An arginine on one of the target's helices stands out at this site, a long, positively charged side chain with exposed leucines on one side and glutamates on the other. The target is a leucine-rich repeat variant protein from Demequina, possibly a single domain of it, and the binder is a helical miniprotein of 65 residues. Every structure and binding outcome here comes from prediction, and none has been measured.

Target sequence: MLNESRPGAPGPLDPSLSDNDLAQLARSDEAKVRAGAAAHPNTPLTLILKLARDEANSVRAGVARNPRRDIPEEVFRELASDKAPDVVFALIANDAVPDSVIARVMRGKHKDAIGPAKARLAKKGGGMTGLLGALRS

Starting binder: DEELDDEEMEAMFRMFFRALRRMRKGGASRREREVAEFFLEDDEYFERFIRRLRERRRRRRRRKQ

Backbone model:
């Protein structure tokens, strides 16, 4: 999930993919392929909302990573309570996700995410500055 | 293209989002399913609807301040 797509799948980050192409990827039997569609900036919002409830954690994490600025906040708010930590960490890393959603992560059950969530929120307030140095990515 | 007021737009969005949550269990009301089918048949309309919804939410926040 890190920096590169796996070989053999169409490039989900390919900006030339049509709406029909993205819809086909979203229906794939392979979660990796659906996750690519979930994260793609051109995937129609209807499909993004459906993929936010996909059975596979990696697909929901794809939605949490999606850079679109017009995804309704309600979608991200639901993902902030996701049982999978990968989904919650994806929200924290996504600049398109509002701070109010990140604050919900801090009230959630994923204790590992509290530190990174605080670090993201503190950038505006200047709080836990020493902690940020230890967590540099 | 009929004019929807703020309450109607919020209700339609809530019905759609709720229907998507309930599709596996069959718990969505008939009206919720109708709204969901309407939006799912026309992605471009849904995109415009969301853009309008976000604009109206932004305007309401400004008026409160």
């Amino acid at each position: 999930m890190l920096n590169e797509s796996r070989p053999g799948a169409p490039g989900p980050l390919d900006p030339s993919l049509s709406d029909n192409d993205l819809a086909q990827l979203a229906r794939s039997d392979e979660a990796k392929v659906r996750a690519g569609a979930a994260a793609h900036p051109n995937t129609p919002l209807t499909l993004i909302l459906k993929l936010a409830r996909d059975e596979a954690n990696s697909v929901r994490a794809g939605v949490a990573r999606n850079p679109r600025r017009d995804i309704p906040e309600e979608v991200f708010r639901e993902l902030a309570s996701d049982k999978a930590p990968d989904v919650v960490f994806a929200l924290i890393a996504n600049d398109a996700v509002p701070d109010s959603v990140i604050a919900r992560v801090m009230r959630g059950k994923h204790k590992d995410a509290i530190g990174p969530a605080k670090a993201r929120l503190a950038k505006k307030g200047g709080g836990m500055t020493g902690l940020l140095g230890a967590l540099r990515s | 293209d009929e004019e929807l007021d703020d309450e109607e737009m919020e209700a339609m969005f809530r019905m759609f989002f709720r229907a998507l949550r309930r599709m596996r269990k069959g718990g969505a009301s008939r009206r919720e399913r109708e709204v969901a089918e309407f939006f799912l048949e026309d992605d471009e309309y849904f995109e415009r609807f969301i853009r309008r919804l976000r604009e109206r939410r932004r305007r309401r926040r400004r008026r409160k301040q």

The arginine is the target's R53. Near it, the target's L45, L49, P72 and V75 offer nonpolar surface, while R68, D70, E74 and E78 supply further charges. Each step makes one edit to the best design so far and is judged against that design.

## Step 1: position 6

The edit is D to L at position 6, in the binder's first helix, where the aspartate makes no lasting contact with the target. The variant scores far below the starting design and is dropped. It cannot be placed on the target with confidence. Trading a charge for an exposed greasy group might disturb the binder itself, but the contacts do not explain the result.

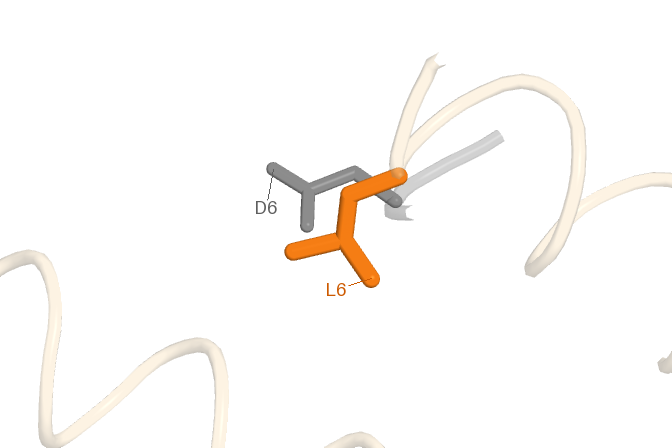
D to L at position 6, overlaid on the earlier pose with no target residue near enough to draw; in the close-ups the old side chain is gray, the new one orange and target residues blue. Each close-up shows one of several predicted models, with close polar atoms joined by dashes; a bond that most other predictions lack is treated as absent in the text.

## Step 2: position 21

Next comes R to E at position 21, also in the first helix. The binder's arginine lies against the target's R53, putting like charges together. This edit is predicted to diminish binding sharply, so the starting design stays. No reliable pose emerges, although charge alone would suggest that glutamate suits this spot.

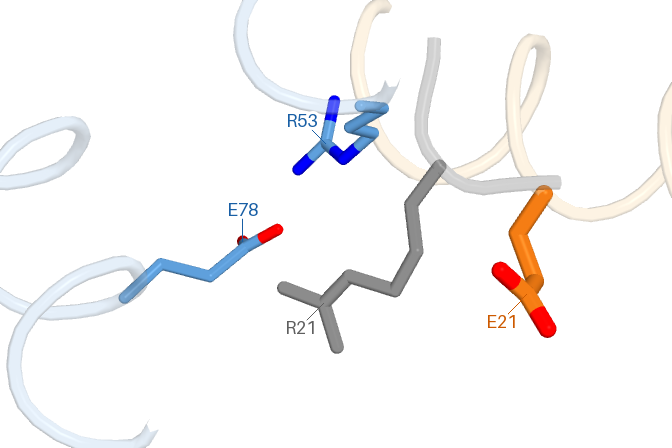
R to E at position 21, overlaid on the earlier pose, with the target's R53 and E78.

## Step 3: position 57

In its third helix, the binder's R57 forms a salt bridge, a close pairing of opposite charges, with the target's E74. The edit is R to N at position 57. The result is expected to be a much weaker binder and is set aside. Its placement is uncertain, plausibly because asparagine is neutral and too short to reach the glutamate.

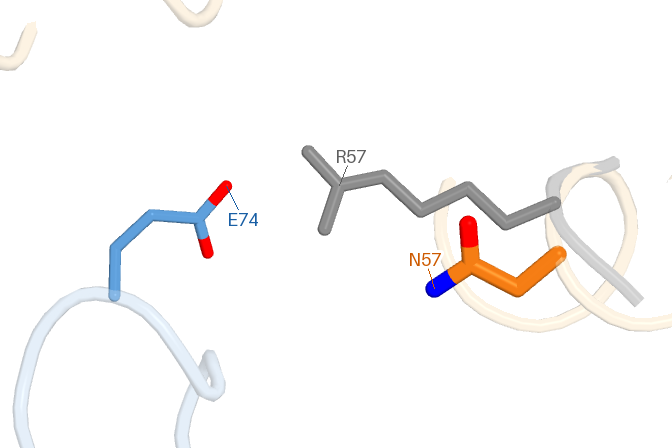
R to N at position 57, overlaid on the earlier pose, with the target's E74.

## Step 4: position 13

This step makes F to I at position 13, where the first helix rests a phenylalanine on the target's P72 and E74. The change is predicted to destabilize the complex severely and is not kept. The model settles on no clear arrangement. Isoleucine is still hydrophobic, but its smaller, branched shape probably cannot cover the proline as a flat ring does.

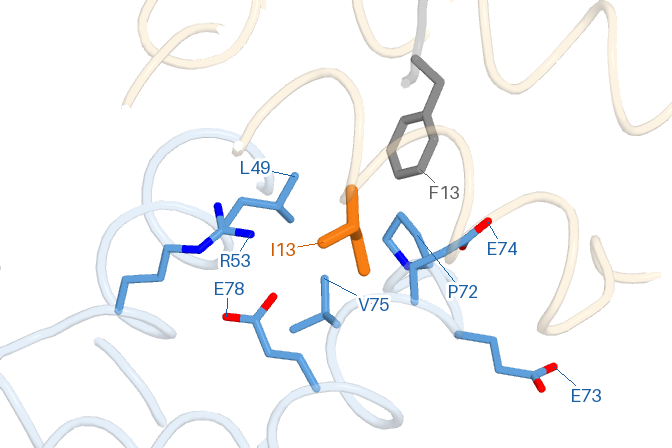
F to I at position 13, overlaid on the earlier pose, with target residues including L49, P72 and E74.

## Step 5: position 57

With R to H at position 57, histidine replaces the arginine paired with the target's E74. This variant scores far below the starting design, which remains in place. Again the binder has no dependable position. Histidine is shorter than arginine and mostly uncharged at neutral pH, so it likely cannot sustain the salt bridge.

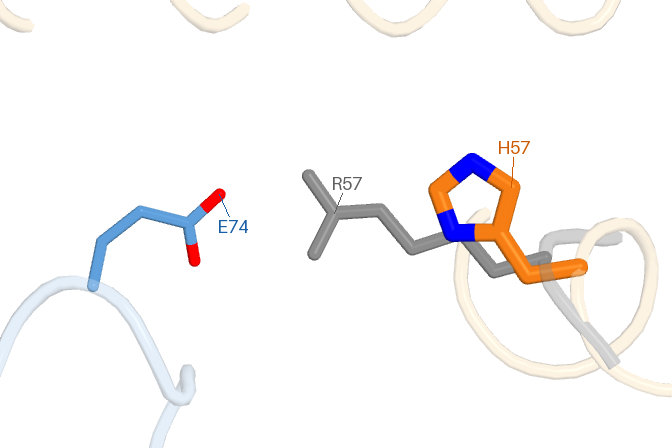
R to H at position 57, overlaid on the earlier pose, with the target's E74.

## Step 6: position 47

The edit is E to I at position 47, in the third helix. The glutamate lies against the target's L45, hydrogen-bonds to its backbone and forms a salt bridge with R68, though it also sits near the negative D70. A far weaker binder is expected, and the edit is discarded. No trustworthy pose is found. Isoleucine could touch L45, but its side chain can make neither polar interaction, and those apparently outweigh any repulsion from D70.

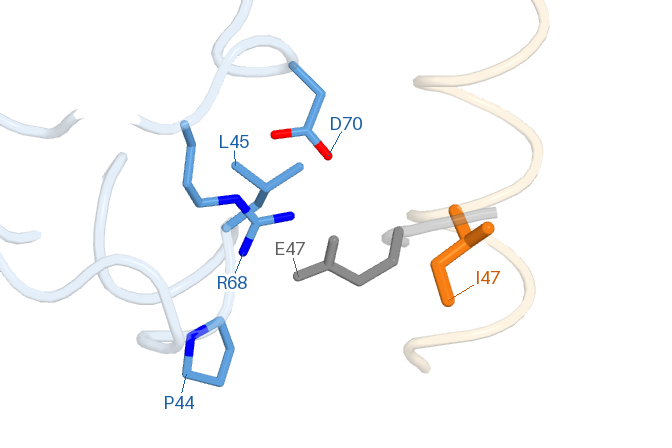
E to I at position 47, overlaid on the earlier pose, with the target's P44, L45, R68 and D70.

## Step 7: position 40

The binder's second helix meets the target's T46 through a leucine, and the edit is L to M at position 40. It is predicted to boost binding, making this the best design so far. Methionine touches the same threonine. Its longer, more flexible chain may fit that surface more comfortably, though no new contact accounts for the gain.

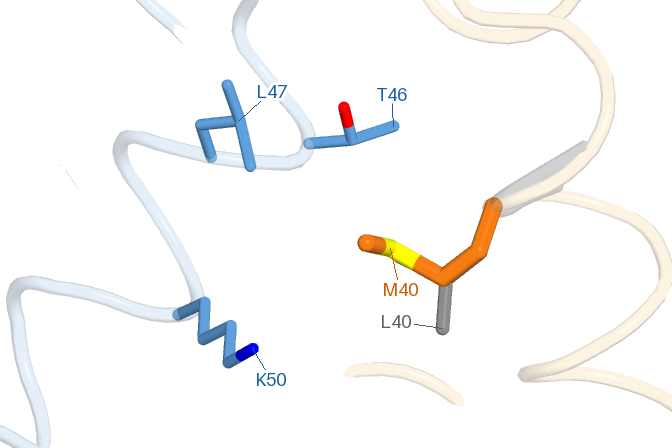
L to M at position 40, with the target's T46, L47 and K50.

## Step 8: position 17

Now the edit is F to R at position 17, in the first helix. The phenylalanine nestles among the target's L49, R53, E74 and V75, and the residue also hydrogen-bonds with R53 through a backbone atom. The complex is predicted to be greatly destabilized, so F17 stays. The variant finds no convincing placement. Arginine would probably push a charge into a partly nonpolar hollow, right beside the positive R53.

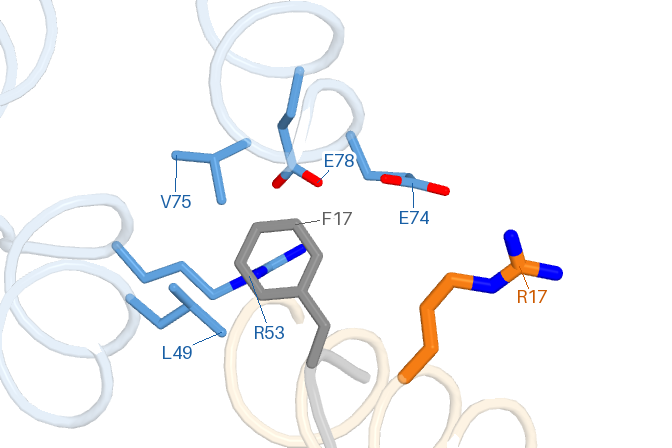
F to R at position 17, overlaid on the earlier pose, with the target's L49, R53, E74, V75 and E78.

## Step 9: position 54

The binder's R54 reaches from the third helix to a target loop, hydrogen-bonding to the backbone of R69 and leaning on D70. The edit, R to H at position 54, scores below the best design so far and is left behind.

Histidine still touches D70, but the hydrogen bond is gone. Elsewhere the binder's F17 loses its contact with L49 and its hydrogen bond with R53, while its L20 and M40 pick up the target's R53 and K50, respectively. Losing the hold on the loop may let the whole interface settle less well.

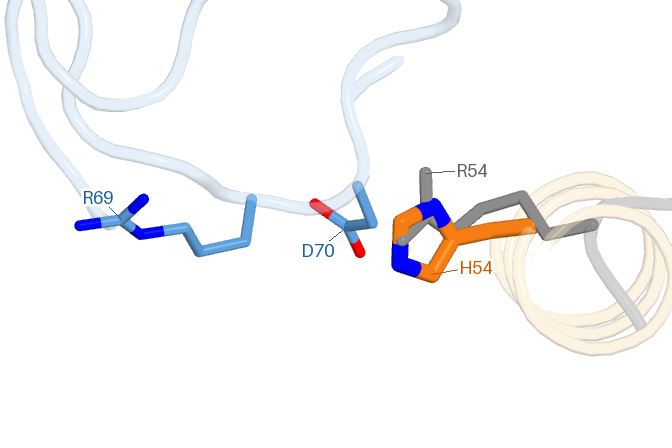
R to H at position 54, with the target's R69 and D70.

## Step 10: position 21

R to E at position 21 is now made in the design carrying M40. Here the arginine still crowds the target's R53, but it also forms a salt bridge with E78. The variant is expected to be a stronger binder and becomes the best design so far.

The glutamate lies along R53 and forms a salt bridge with it, which plausibly repays the loss of the E78 pairing. Yet the same edit fared badly in step 2, when the only difference was leucine at position 40. The contacts do not explain the reversal, so the benefit should be read as dependent on context.

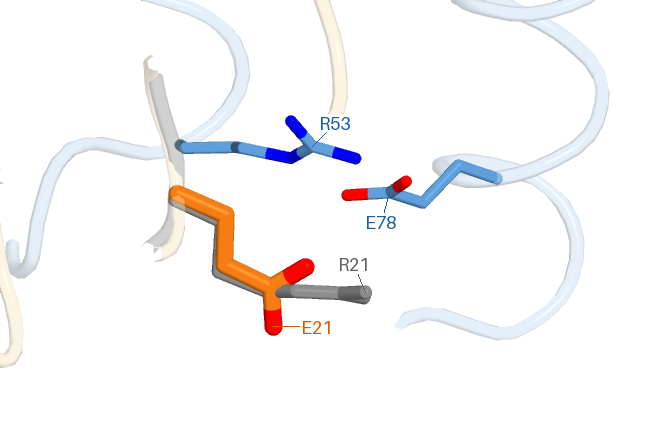
R to E at position 21, with the target's R53 and E78.

## Step 11: position 24

About a turn further along the first helix, the binder's R24 hydrogen-bonds to the backbone of the target's R53. The edit is R to E at position 24. It is predicted to diminish binding heavily and is not carried forward. The pose becomes uncertain. Glutamate cannot donate a hydrogen bond to a backbone carbonyl, and it may also be repelled by the target's nearby E55 and E78.

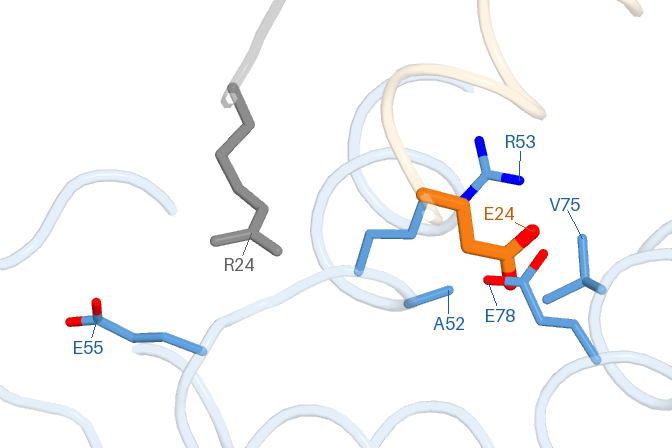
R to E at position 24, overlaid on the earlier pose, with target residues including R53, E55 and E78.

## Step 12: position 57

R to Y at position 57 puts a large aromatic residue where arginine pairs with the target's E74. The design scores far below the best so far, and R57 is retained. No credible pose results. Since asparagine, histidine and tyrosine all fare badly, the position seems to need positive charge on a long side chain, beyond mere size or hydrogen bonding.

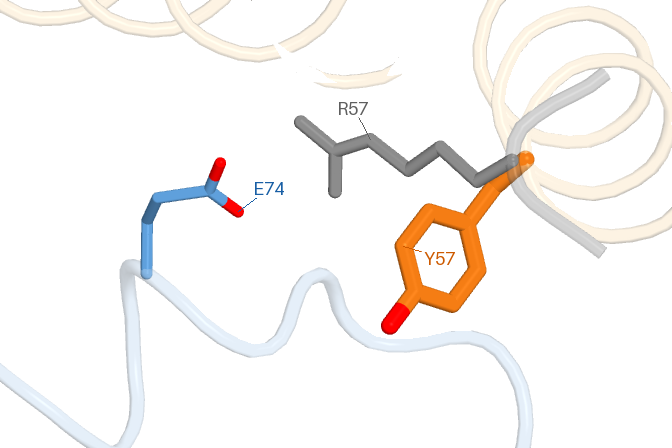
R to Y at position 57, overlaid on the earlier pose, with the target's E74.

## Step 13: position 13

The edit is F to A at position 13, whose ring now touches the target's L49 as well as P72 and E74. Prediction points to a much weaker binder, so the phenylalanine stays.

Alanine keeps no consistent contact, and the binder shifts. Its F17 leaves L49 and R53 for P72, its M40 reaches L49, and its R24 pairs with E78. Together with the isoleucine result, this suggests that the F13 ring fills space that holds the first helix in register.

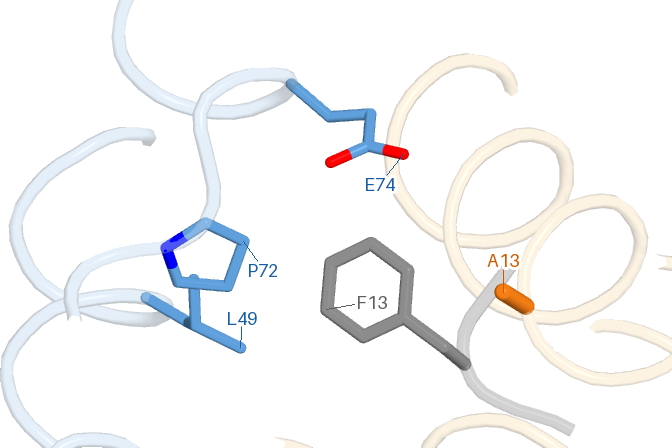
F to A at position 13, with the target's L49, P72 and E74.

## Step 14: position 43

Near the start of the third helix, the binder's D43 touches the target's P44 and hydrogen-bonds to T46. The edit is D to P at position 43. It is predicted to stabilize the complex, and the variant takes over as the best design so far.

Proline only grazes P44 and T46, and the binder's E44 now lies near the target's D19, a like charge. These contacts do not explain a gain. Proline is often tolerated at the start of a helix, and removing a charge from this edge of the interface may help.

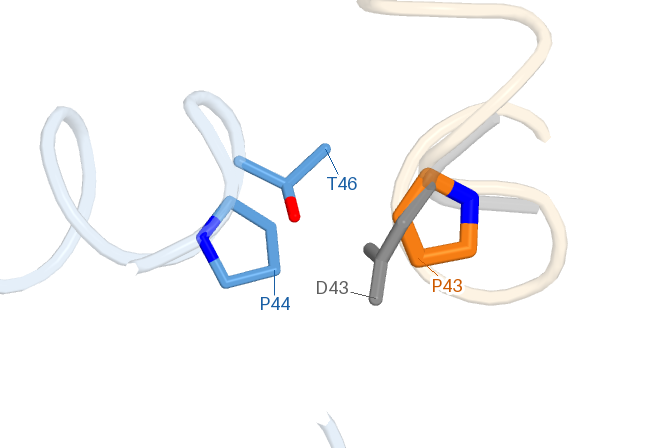
D to P at position 43, with the target's P44 and T46.

## Step 15: position 17

F to R at position 17 is made in the current design, where the ring contacts the target's E78 along with L49, R53, E74 and V75. Once more the edit is predicted to diminish binding drastically, and it is dropped. The binder cannot be confidently positioned. The neighboring glutamates apparently do not compensate arginine for the lost aromatic packing.

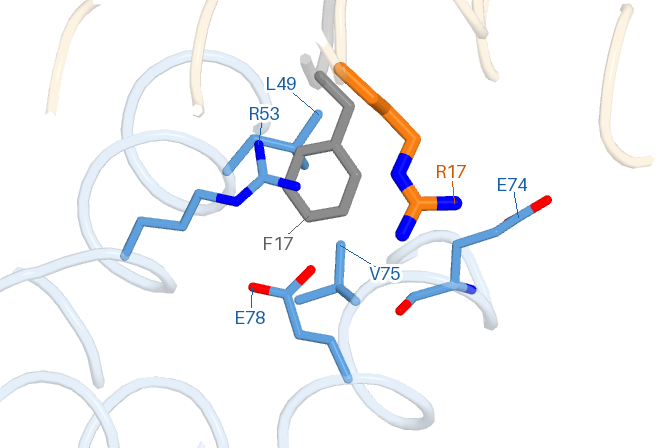
F to R at position 17, overlaid on the earlier pose, with the target's L49, R53, E74, V75 and E78.

## Step 16: position 54

R to N at position 54 replaces the arginine that touches the target's D70 and bonds to the backbone of R69. The variant scores about level with the best design so far, which keeps its arginine. Asparagine hydrogen-bonds to the backbone of D70 instead. Histidine made no such bond and did worse, so a hydrogen bond to this loop seems to matter more than charge.

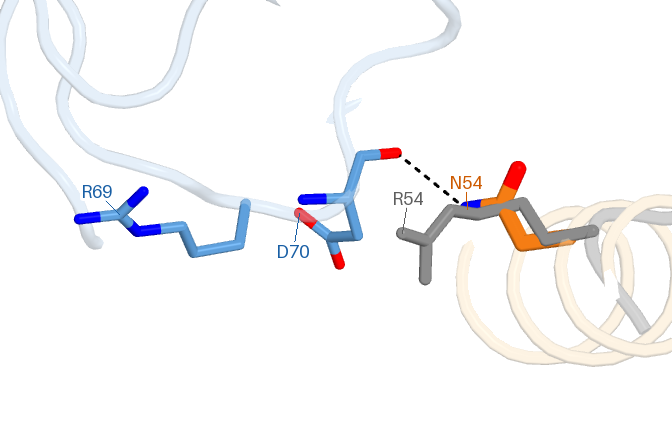
R to N at position 54, with the target's R69 and D70.

## Step 17: position 43

The edit is P to S at position 43, where proline lightly brushes the target's P44 and T46. Predicted binding is essentially unchanged, and proline is kept. Serine makes equally faint contact, and the binder's E44 no longer lies near the target's D19. Because serine does about as well, the gain in step 14 probably owes more to removing aspartate than to proline's rigidity.

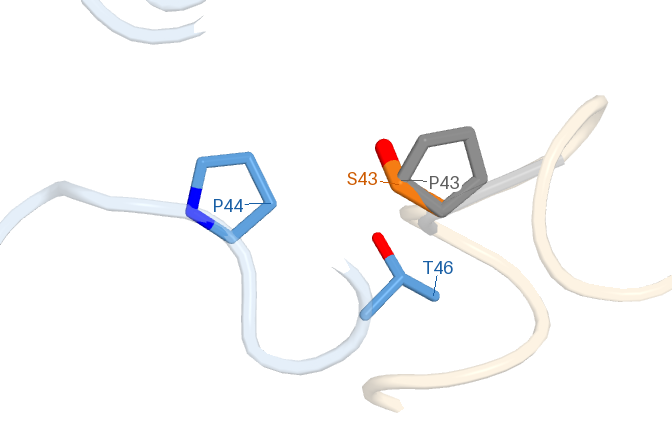
P to S at position 43, with the target's P44 and T46.

## The resulting design

The best design overall comes from step 14 and carries L to M at position 40, R to E at position 21 and D to P at position 43. It scores far above the starting design, and its interface is predicted with confidence.

Final binder: DEELDDEEMEAMFRMFFRALERMRKGGASRREREVAEFFMEDPEYFERFIRRLRERRRRRRRRKQ

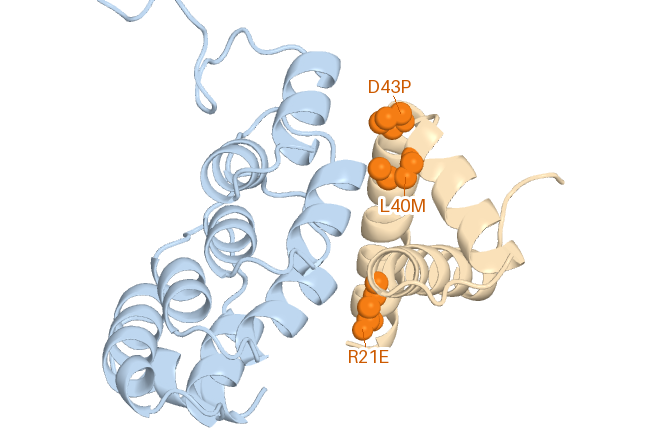
The final complex, with the target in pale blue, the binder in pale orange and the side chains that differ from the start as orange spheres.

The predictions favor an aromatic center, with the binder's F13 and F17 covering the target surface around L49, R53, P72 and V75. The binder's F16, L20, F46 and I50 extend this nonpolar face, though none was tested. Methionine is preferred to leucine at position 40, against the target's T46.

Around that center, the predictions favor specific polar partners on the binder: arginine at 57 for the target's E74, glutamate at 47 for R68 and the L45 backbone, and arginine at 24 for the R53 backbone. Glutamate at 21 suits the side chain of R53, but helped only with M40 present. Position 54 does best with a side chain that hydrogen-bonds to the R69–D70 backbone, and position 43 with a small neutral residue such as proline or serine.

The predictions argue against shrinking F13, putting arginine at 17, reversing the charge at 24, or removing it at 47 or 57. They also disfavor leucine at position 6, even though the aspartate there has no steady partner on the target.